# A nanobody against a ribosomal subunit interface protein

Our target was a ribosomal subunit interface protein from Chloroflexales, or possibly one domain of it. Every structure and binding outcome here came from prediction, and nothing was measured.

The target sequence: MRIQLSTDHTITAGAALAEQVDTIMLAGFAHFSALITRVDVRLSNVNGDKDADPGAKHCLIVVDLAGLPPIEVGDHASTLDQAIAGATKKMTHMLDSTLSRLHSHP

The starting nanobody, numbered sequentially along its chain: EVQLVESGGGLVQAGGSLRLFCAASGFTVSDYDMAWLRQAPGKRREWVALILKDGNTFYADSVKDRFTISRDNAKNTVSLQMNSLKPEDTAIYFCARIDDDYRVLWGQGTQVTVSS

Predicted complex (target, then binder):
Amino acid sequence: MRIQLSTDHTITAGAALAEQVDTIMLAGFAHFSALITRVDVRLSNVNGDKDADPGAKHCLIVVDLAGLPPIEVGDHASTLDQAIAGATKKMTHMLDSTLSRLHSHP
Amino acid sequence: EVQLVESGGGLVQAGGSLRLFCAASGFTVSDYDMAWLRQAPGKRREWVALILKDGNTFYADSVKDRFTISRDNAKNTVSLQMNSLKPEDTAIYFCARIDDDYRVLWGQGTQVTVSS
């Protein structure tokens, strides 16, 4: 699966952030790696604030699946790390649900 | 104290084999997803191999069928067997632990150099 990271203008997408995102997506979505063709991760600051308020950071994850509609989830948190982790957990739950449906409806 | 220590790196000729070890202290390796990553000179760290809590393993296409990740719960270690080594496998190899909150703990790394 291919992982793409994009950020808004308020967030620097340096090597360390890209490595963290790659590691988390691979670990979180490993069970679906044969089904996943692409993972898009989009990070942003709500209202352009740096670290002002709870929910200031947003992570959106879009997963393209072979032969299925794409899945999209997002999460808001006070830090990028928390927003990424929250969105990843939501996506993992949705991918688990999708796998369970495929096994129940061959 | 929670930490990861890699060992087993060194210089090896192309086509050779090498086994890396990751010793964990302060936690049980089977309770976490564990990974090997590598960083070639001037490149970003890239994923190499993953072993999940449930024992399932996954590999990057570039190392599939040549590398094997395994876990020794009695020794509390994760290892990477590397066969048919190529010059492009030259990198610093890092062990990583990923918890359920997607926090990543990194080891210090061990150098692997494959000469042609």

The nanobody sat against a helical face of the target. From CDR3, I98 lay on the target's T23 and A27, V104 touched T23, and D101 made a salt bridge with K89. Its Y102 reached across the target's I24, G28, A85, T88 and K89.

In CDR2, L50 rested on the target's A27, while L52, D54, N56 and F58 gathered around H31. The framework took part too, with R44 and R45 at the target's E19 and W47 against L26.

Each design was built on the best one so far, which we'll call the reference, and compared with it.

## CDR3 and the surface around the target's K89

We began with D to A at position 100, and the predicted effect was negative. The aspartate had only grazed the target's K89, and alanine did the same, so the contacts didn't explain the loss. Perhaps a nearby negative charge helped.

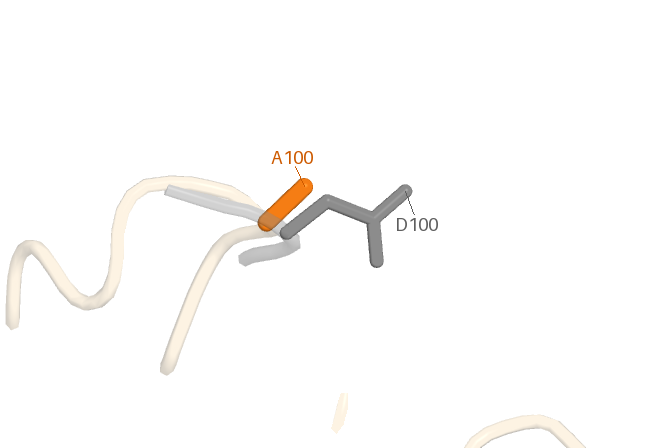
D to A at position 100, with no target residue near enough to draw; close-ups show the old side chain gray, the new orange and target residues blue. Only one of the repeated predictions is pictured each time, with dashes for its possible hydrogen bonds; a bond that most other predictions lack is treated as absent in the text.

Next came Y to H at position 102, which made binding much less likely, by the model. Tyrosine had bridged two stretches of target helix, whereas the histidine design could not be placed reliably. A smaller, more polar ring probably covered that surface poorly.

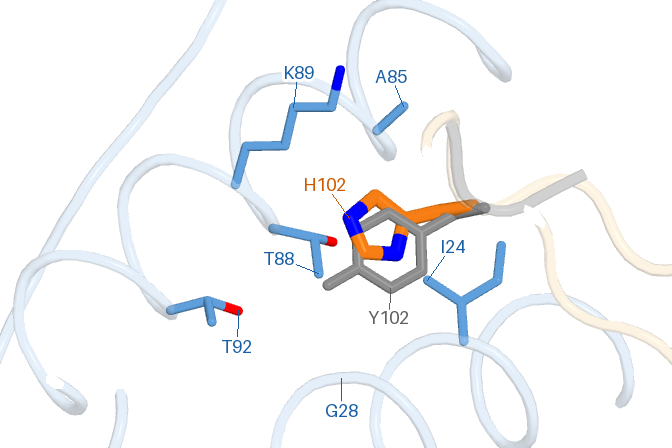
Y to H at position 102, with the target's I24, G28, A85, T88 and K89.

Y to P at position 102 was expected to reduce affinity sharply. Again the docking became uncertain. Proline has no broad aromatic face to lay over the target's G28 and A85, and it may also have bent the loop unfavorably.

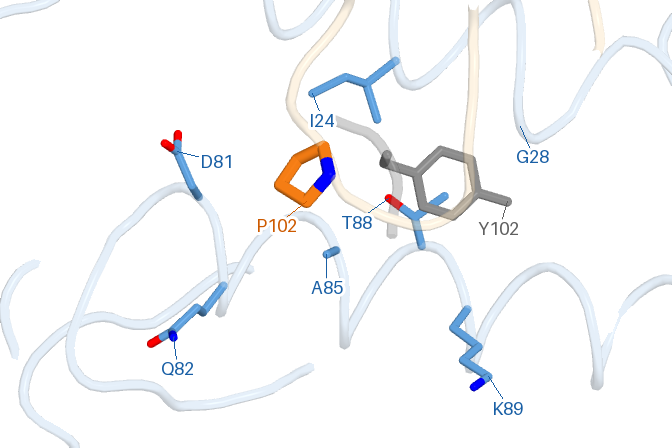
Y to P at position 102, near the target's I24, G28, A85 and K89.

We then had a pair, D to N at position 54 and D to S at position 101, with a strongly negative predicted effect. One aspartate had hydrogen-bonded to the target's H31, and the other had paired with K89. Both charges went at once and no dependable complex emerged, so we couldn't divide the blame.

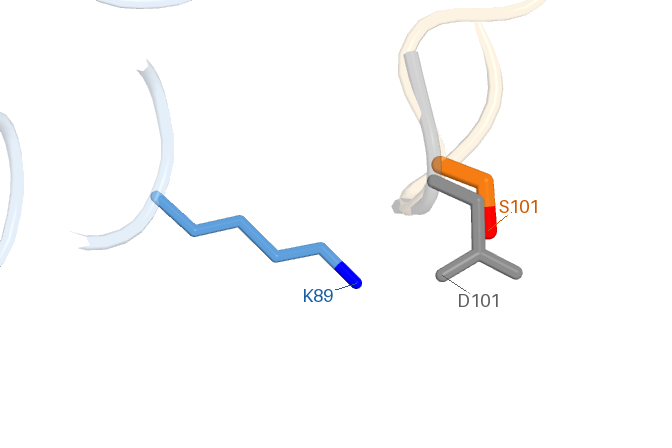
D to S at position 101, beside the target's K89.

With I to D at position 98, the design was far less likely to bind, by the model, and had no trustworthy placement. Isoleucine had offered a branched hydrocarbon to the target's T23 and A27. Aspartate likely spoiled that fit and put a charge where it had no partner.

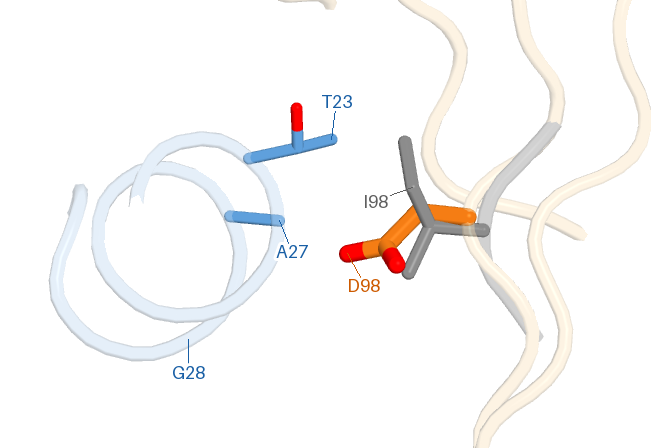
I to D at position 98, overlaid on the reference pose, with the target's T23, A27 and G28.

D to E at position 101 was expected to enhance affinity, and this design became the reference. Both acids formed a salt bridge with the target's K89. Glutamate is longer by one methylene, which may have let it meet the lysine at a more comfortable angle.

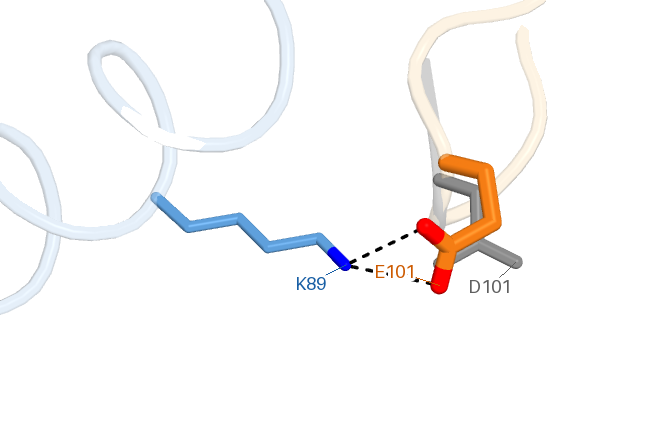
D to E at position 101, with the target's K89.

Next door, D to W at position 100 had a large negative predicted effect. The aspartate's faint contact with the target's K89 gave way to an uncertain complex. Since both small alanine and bulky tryptophan lost ground, aspartate may have contributed through its charge or by shaping the loop.

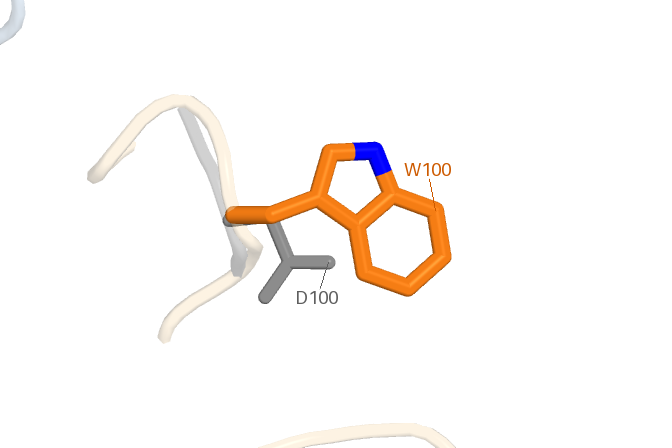
D to W at position 100, with no target residue in drawing range.

## CDR2 at the target's H31, and the neighboring loops

T to S at position 28, together with N to D at position 56, made the nanobody more likely to bind, by the model. Both were carried into the new reference. Position 28, in CDR1, had no stable target contact either way. Asparagine 56 had leaned on the target's H31, and aspartate kept that contact and added a hydrogen bond. That bond was a plausible explanation, although neither mutation was tested alone.

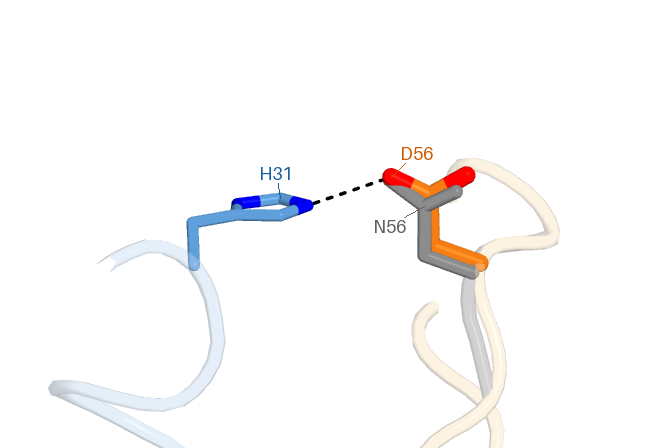
N to D at position 56, with the target's H31.

Back in CDR3, I to M at position 98 was expected to reduce affinity greatly. Methionine is hydrophobic too, yet the model could no longer settle on a complex. The surface at the target's T23 and A27 apparently called for isoleucine's compact, branched shape as well as its greasiness.

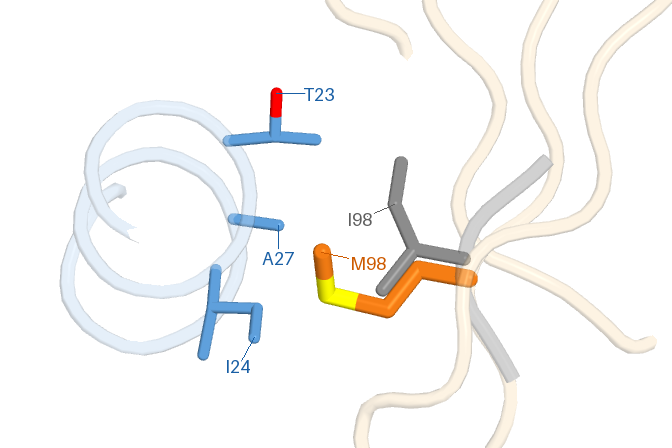
I to M at position 98, with the target's T23, I24 and A27.

For L to V at position 52 with Y to D at position 102, the predicted effect was heavily negative. The leucine that had touched the target's H31 was shortened, the ring over G28 and A85 became a small acid, and the binding mode was left unresolved. Earlier results made position 102 a suspect, but this design couldn't separate the two.

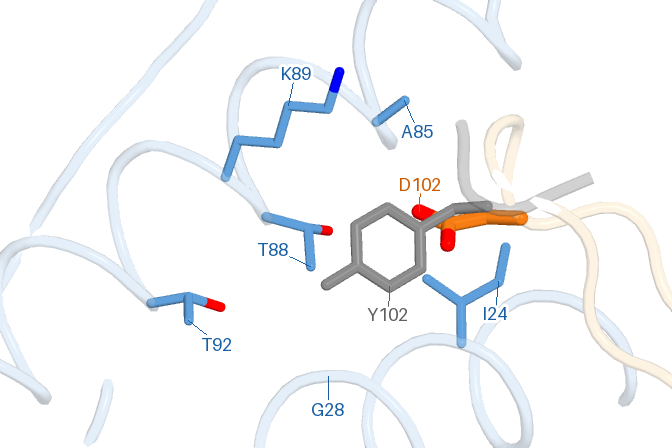
Y to D at position 102, among the target's I24, G28, A85, T88 and K89.

D to T at position 54 left the design much less likely to bind, by the model. Aspartate's hydrogen bond to the target's H31 disappeared, and threonine found no lasting contact. The binder's L50 also came away from the target's A27, suggesting that this one bond helped seat more of CDR2.

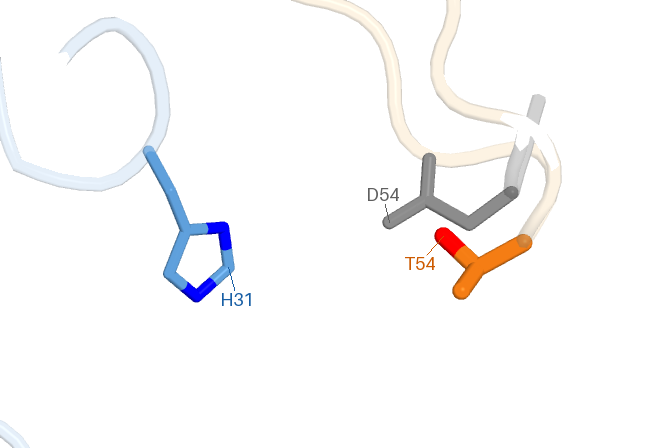
D to T at position 54, near the target's H31.

Y to F at position 102 was expected to reduce affinity, though less severely than the earlier replacements there. Phenylalanine touched the same target residues as tyrosine, so the ring seemed to do much of the work. The contacts didn't reveal why losing the hydroxyl mattered.

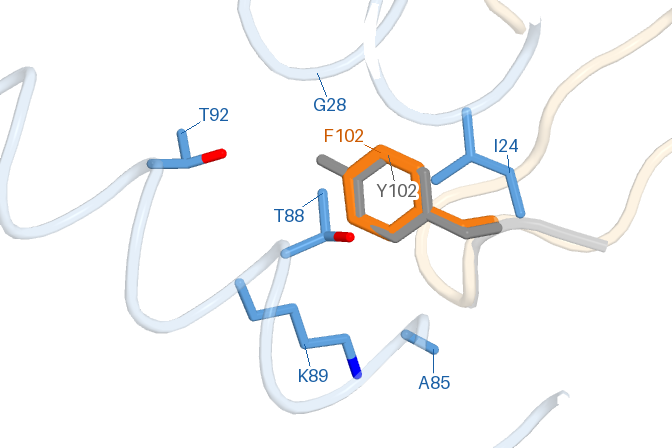
Y to F at position 102, with the target's I24, G28, A85, T88 and K89.

## CDR1 and the contacts along the target's helix

The predicted effect of Y to S at position 32 was positive, and the serine joined the reference. Neither side chain held a consistent contact with the target. Elsewhere, however, the binder's V104 gained a contact with the target's I24, and W106 came to rest on T23. Removing a bulky CDR1 residue may have let CDR3 and the adjoining framework settle closer.

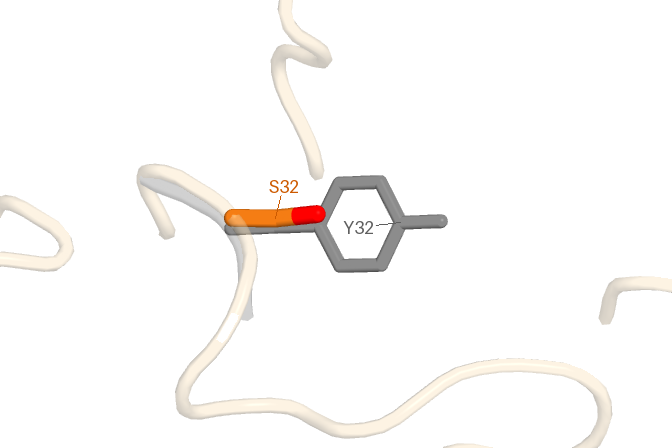
Y to S at position 32, with no target residue close enough to show.

D to V at position 33 plus L to T at position 50 was expected to reduce affinity steeply, and gave no reliable arrangement. The aspartate had only brushed the target's A27, while the leucine had sat against it. Losing that hydrophobic cover could have hurt, but so could the change at 33.

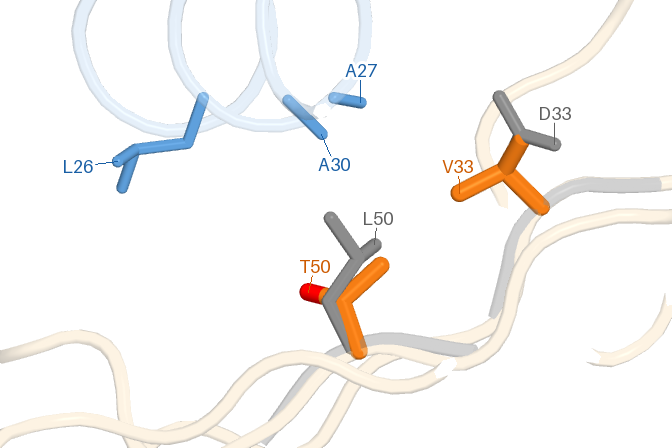
L to T at position 50 and D to V at position 33, overlaid on the reference pose, with the target's L26, A27 and A30.

Y to P at position 102 came up again on the updated reference, and the predicted effect was again strongly negative. With the ring gone from the target's I24, G28 and A85, placement was doubtful. The gains made elsewhere had not compensated.

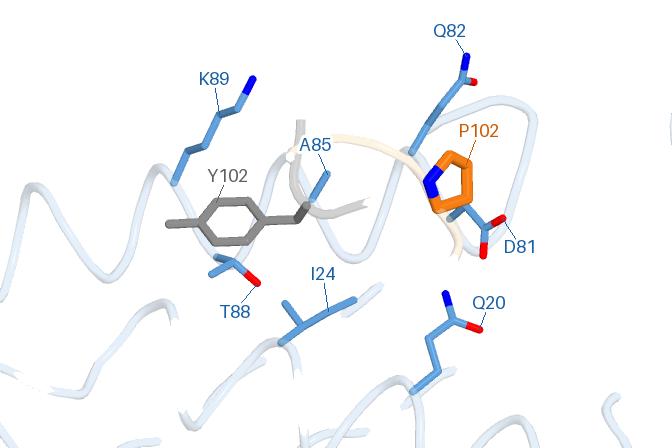
Y to P at position 102, overlaid on the reference pose, near the target's I24, A85, T88 and K89.

After I to P at position 98, binding was far less likely, by the model. Isoleucine's seat on the target's T23 and A27 was replaced by no convincing alternative. Acidic, flexible and cyclic side chains had now all fared badly here, pointing to a demand for a particular shape.

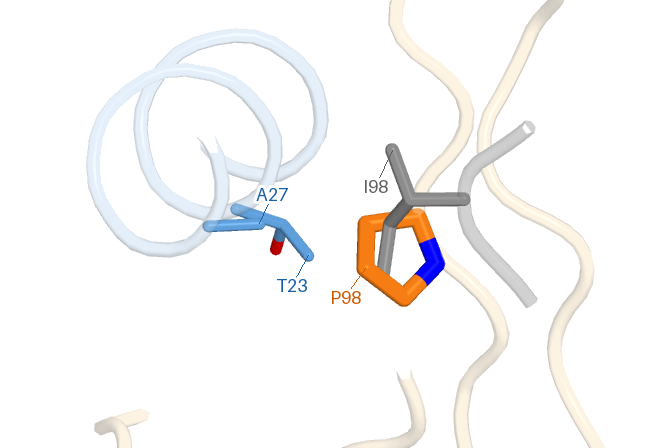
I to P at position 98, with the target's T23 and A27.

Combining F to Q at position 58 with V to F at position 104 was expected to reduce affinity substantially. Phenylalanine 58 had lain against the target's A30 and H31, but glutamine only skimmed L26 and A30. The new ring at 104 kept valine's contacts with T23 and I24 and added Q20.

The rest of the interface shifted as well. The binder's D33, W47 and L50 gained contacts, but R45 lost its backbone hydrogen bond and salt bridge to the target's E19, and D56 lost its hydrogen bond to H31. The new contacts apparently didn't repay those losses, and either mutation could have been responsible.

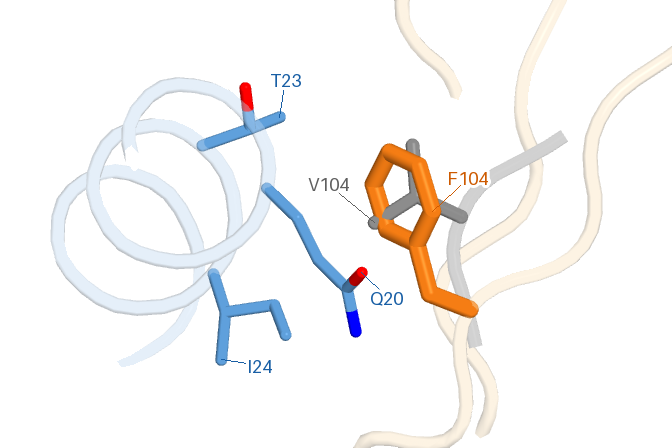
V to F at position 104, with the target's Q20, T23 and I24.

L to G at position 52 carried a large negative predicted effect. In the reference, leucine covered the target's A30 and H31, and glycine had no side chain to do so. The binder's D56 also stopped lying against H31, so the leucine may have helped hold its neighbors around the histidine.

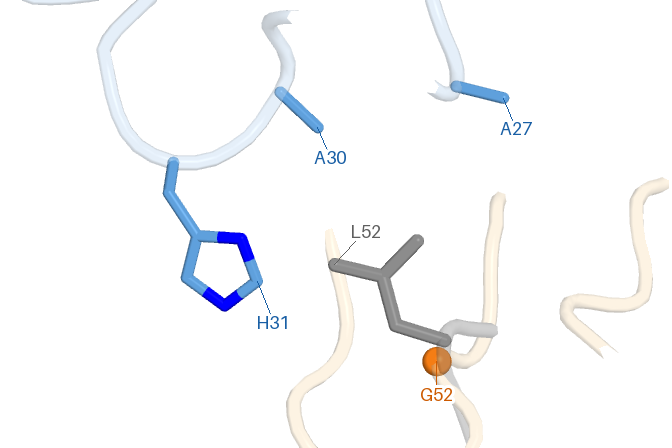
L to G at position 52, with the target's A27, A30 and H31.

V to I at position 104 left predicted affinity essentially unchanged, and the reference kept valine. Isoleucine preserved the contacts with the target's T23 and I24 and reached Q20, while the binder's W106 lost touch with T23. The gain and loss may simply have cancelled.

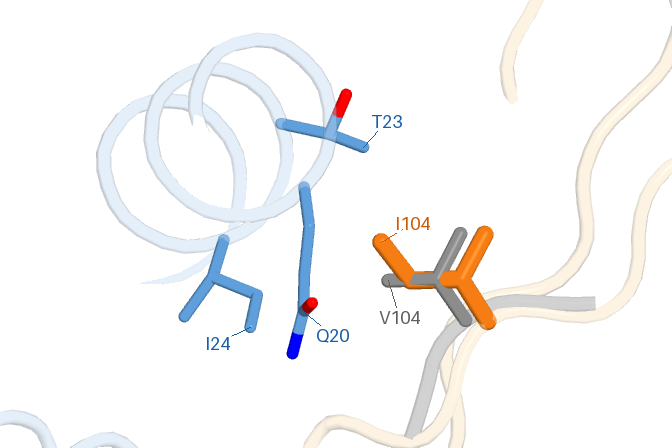
V to I at position 104, with the target's Q20, T23 and I24.

## The whole interface

The best design overall carried T to S at position 28, Y to S at position 32, N to D at position 56 and D to E at position 101. By the model, it was far more likely to bind than the starting nanobody, and its interface was predicted with confidence.

Its sequence: EVQLVESGGGLVQAGGSLRLFCAASGFSVSDSDMAWLRQAPGKRREWVALILKDGDTFYADSVKDRFTISRDNAKNTVSLQMNSLKPEDTAIYFCARIDDEYRVLWGQGTQVTVSS

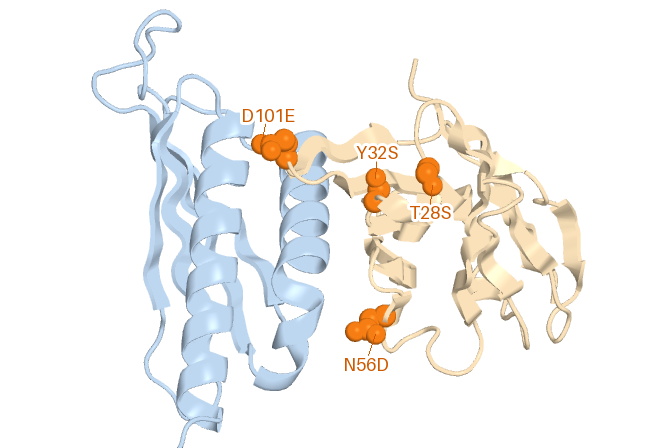
The final complex, with the target pale blue, the binder pale orange and side chains that differ from the start as orange spheres.

So what did this target want? The predictions favored a closely fitted hydrophobic center. The binder's position 102 preferred tyrosine across the target's I24, G28, A85, T88 and K89, and position 98 needed isoleucine on T23 and A27. Position 104 accepted valine or isoleucine. L50, F58 and the framework's R45, W47 and W106 completed the surface, though none was tested alone.

Around that center, the predictions favored acids with partners: glutamate at 101 for the target's K89, and aspartate at 54, and probably 56, for H31, with leucine at 52 alongside. Away from direct contact, they preferred aspartate at 100 and serine over tyrosine at 32. They argued against losing the ring at 102, reshaping 98, stripping the side chain from 52 or giving up the hydrogen bond from 54 to the target's H31.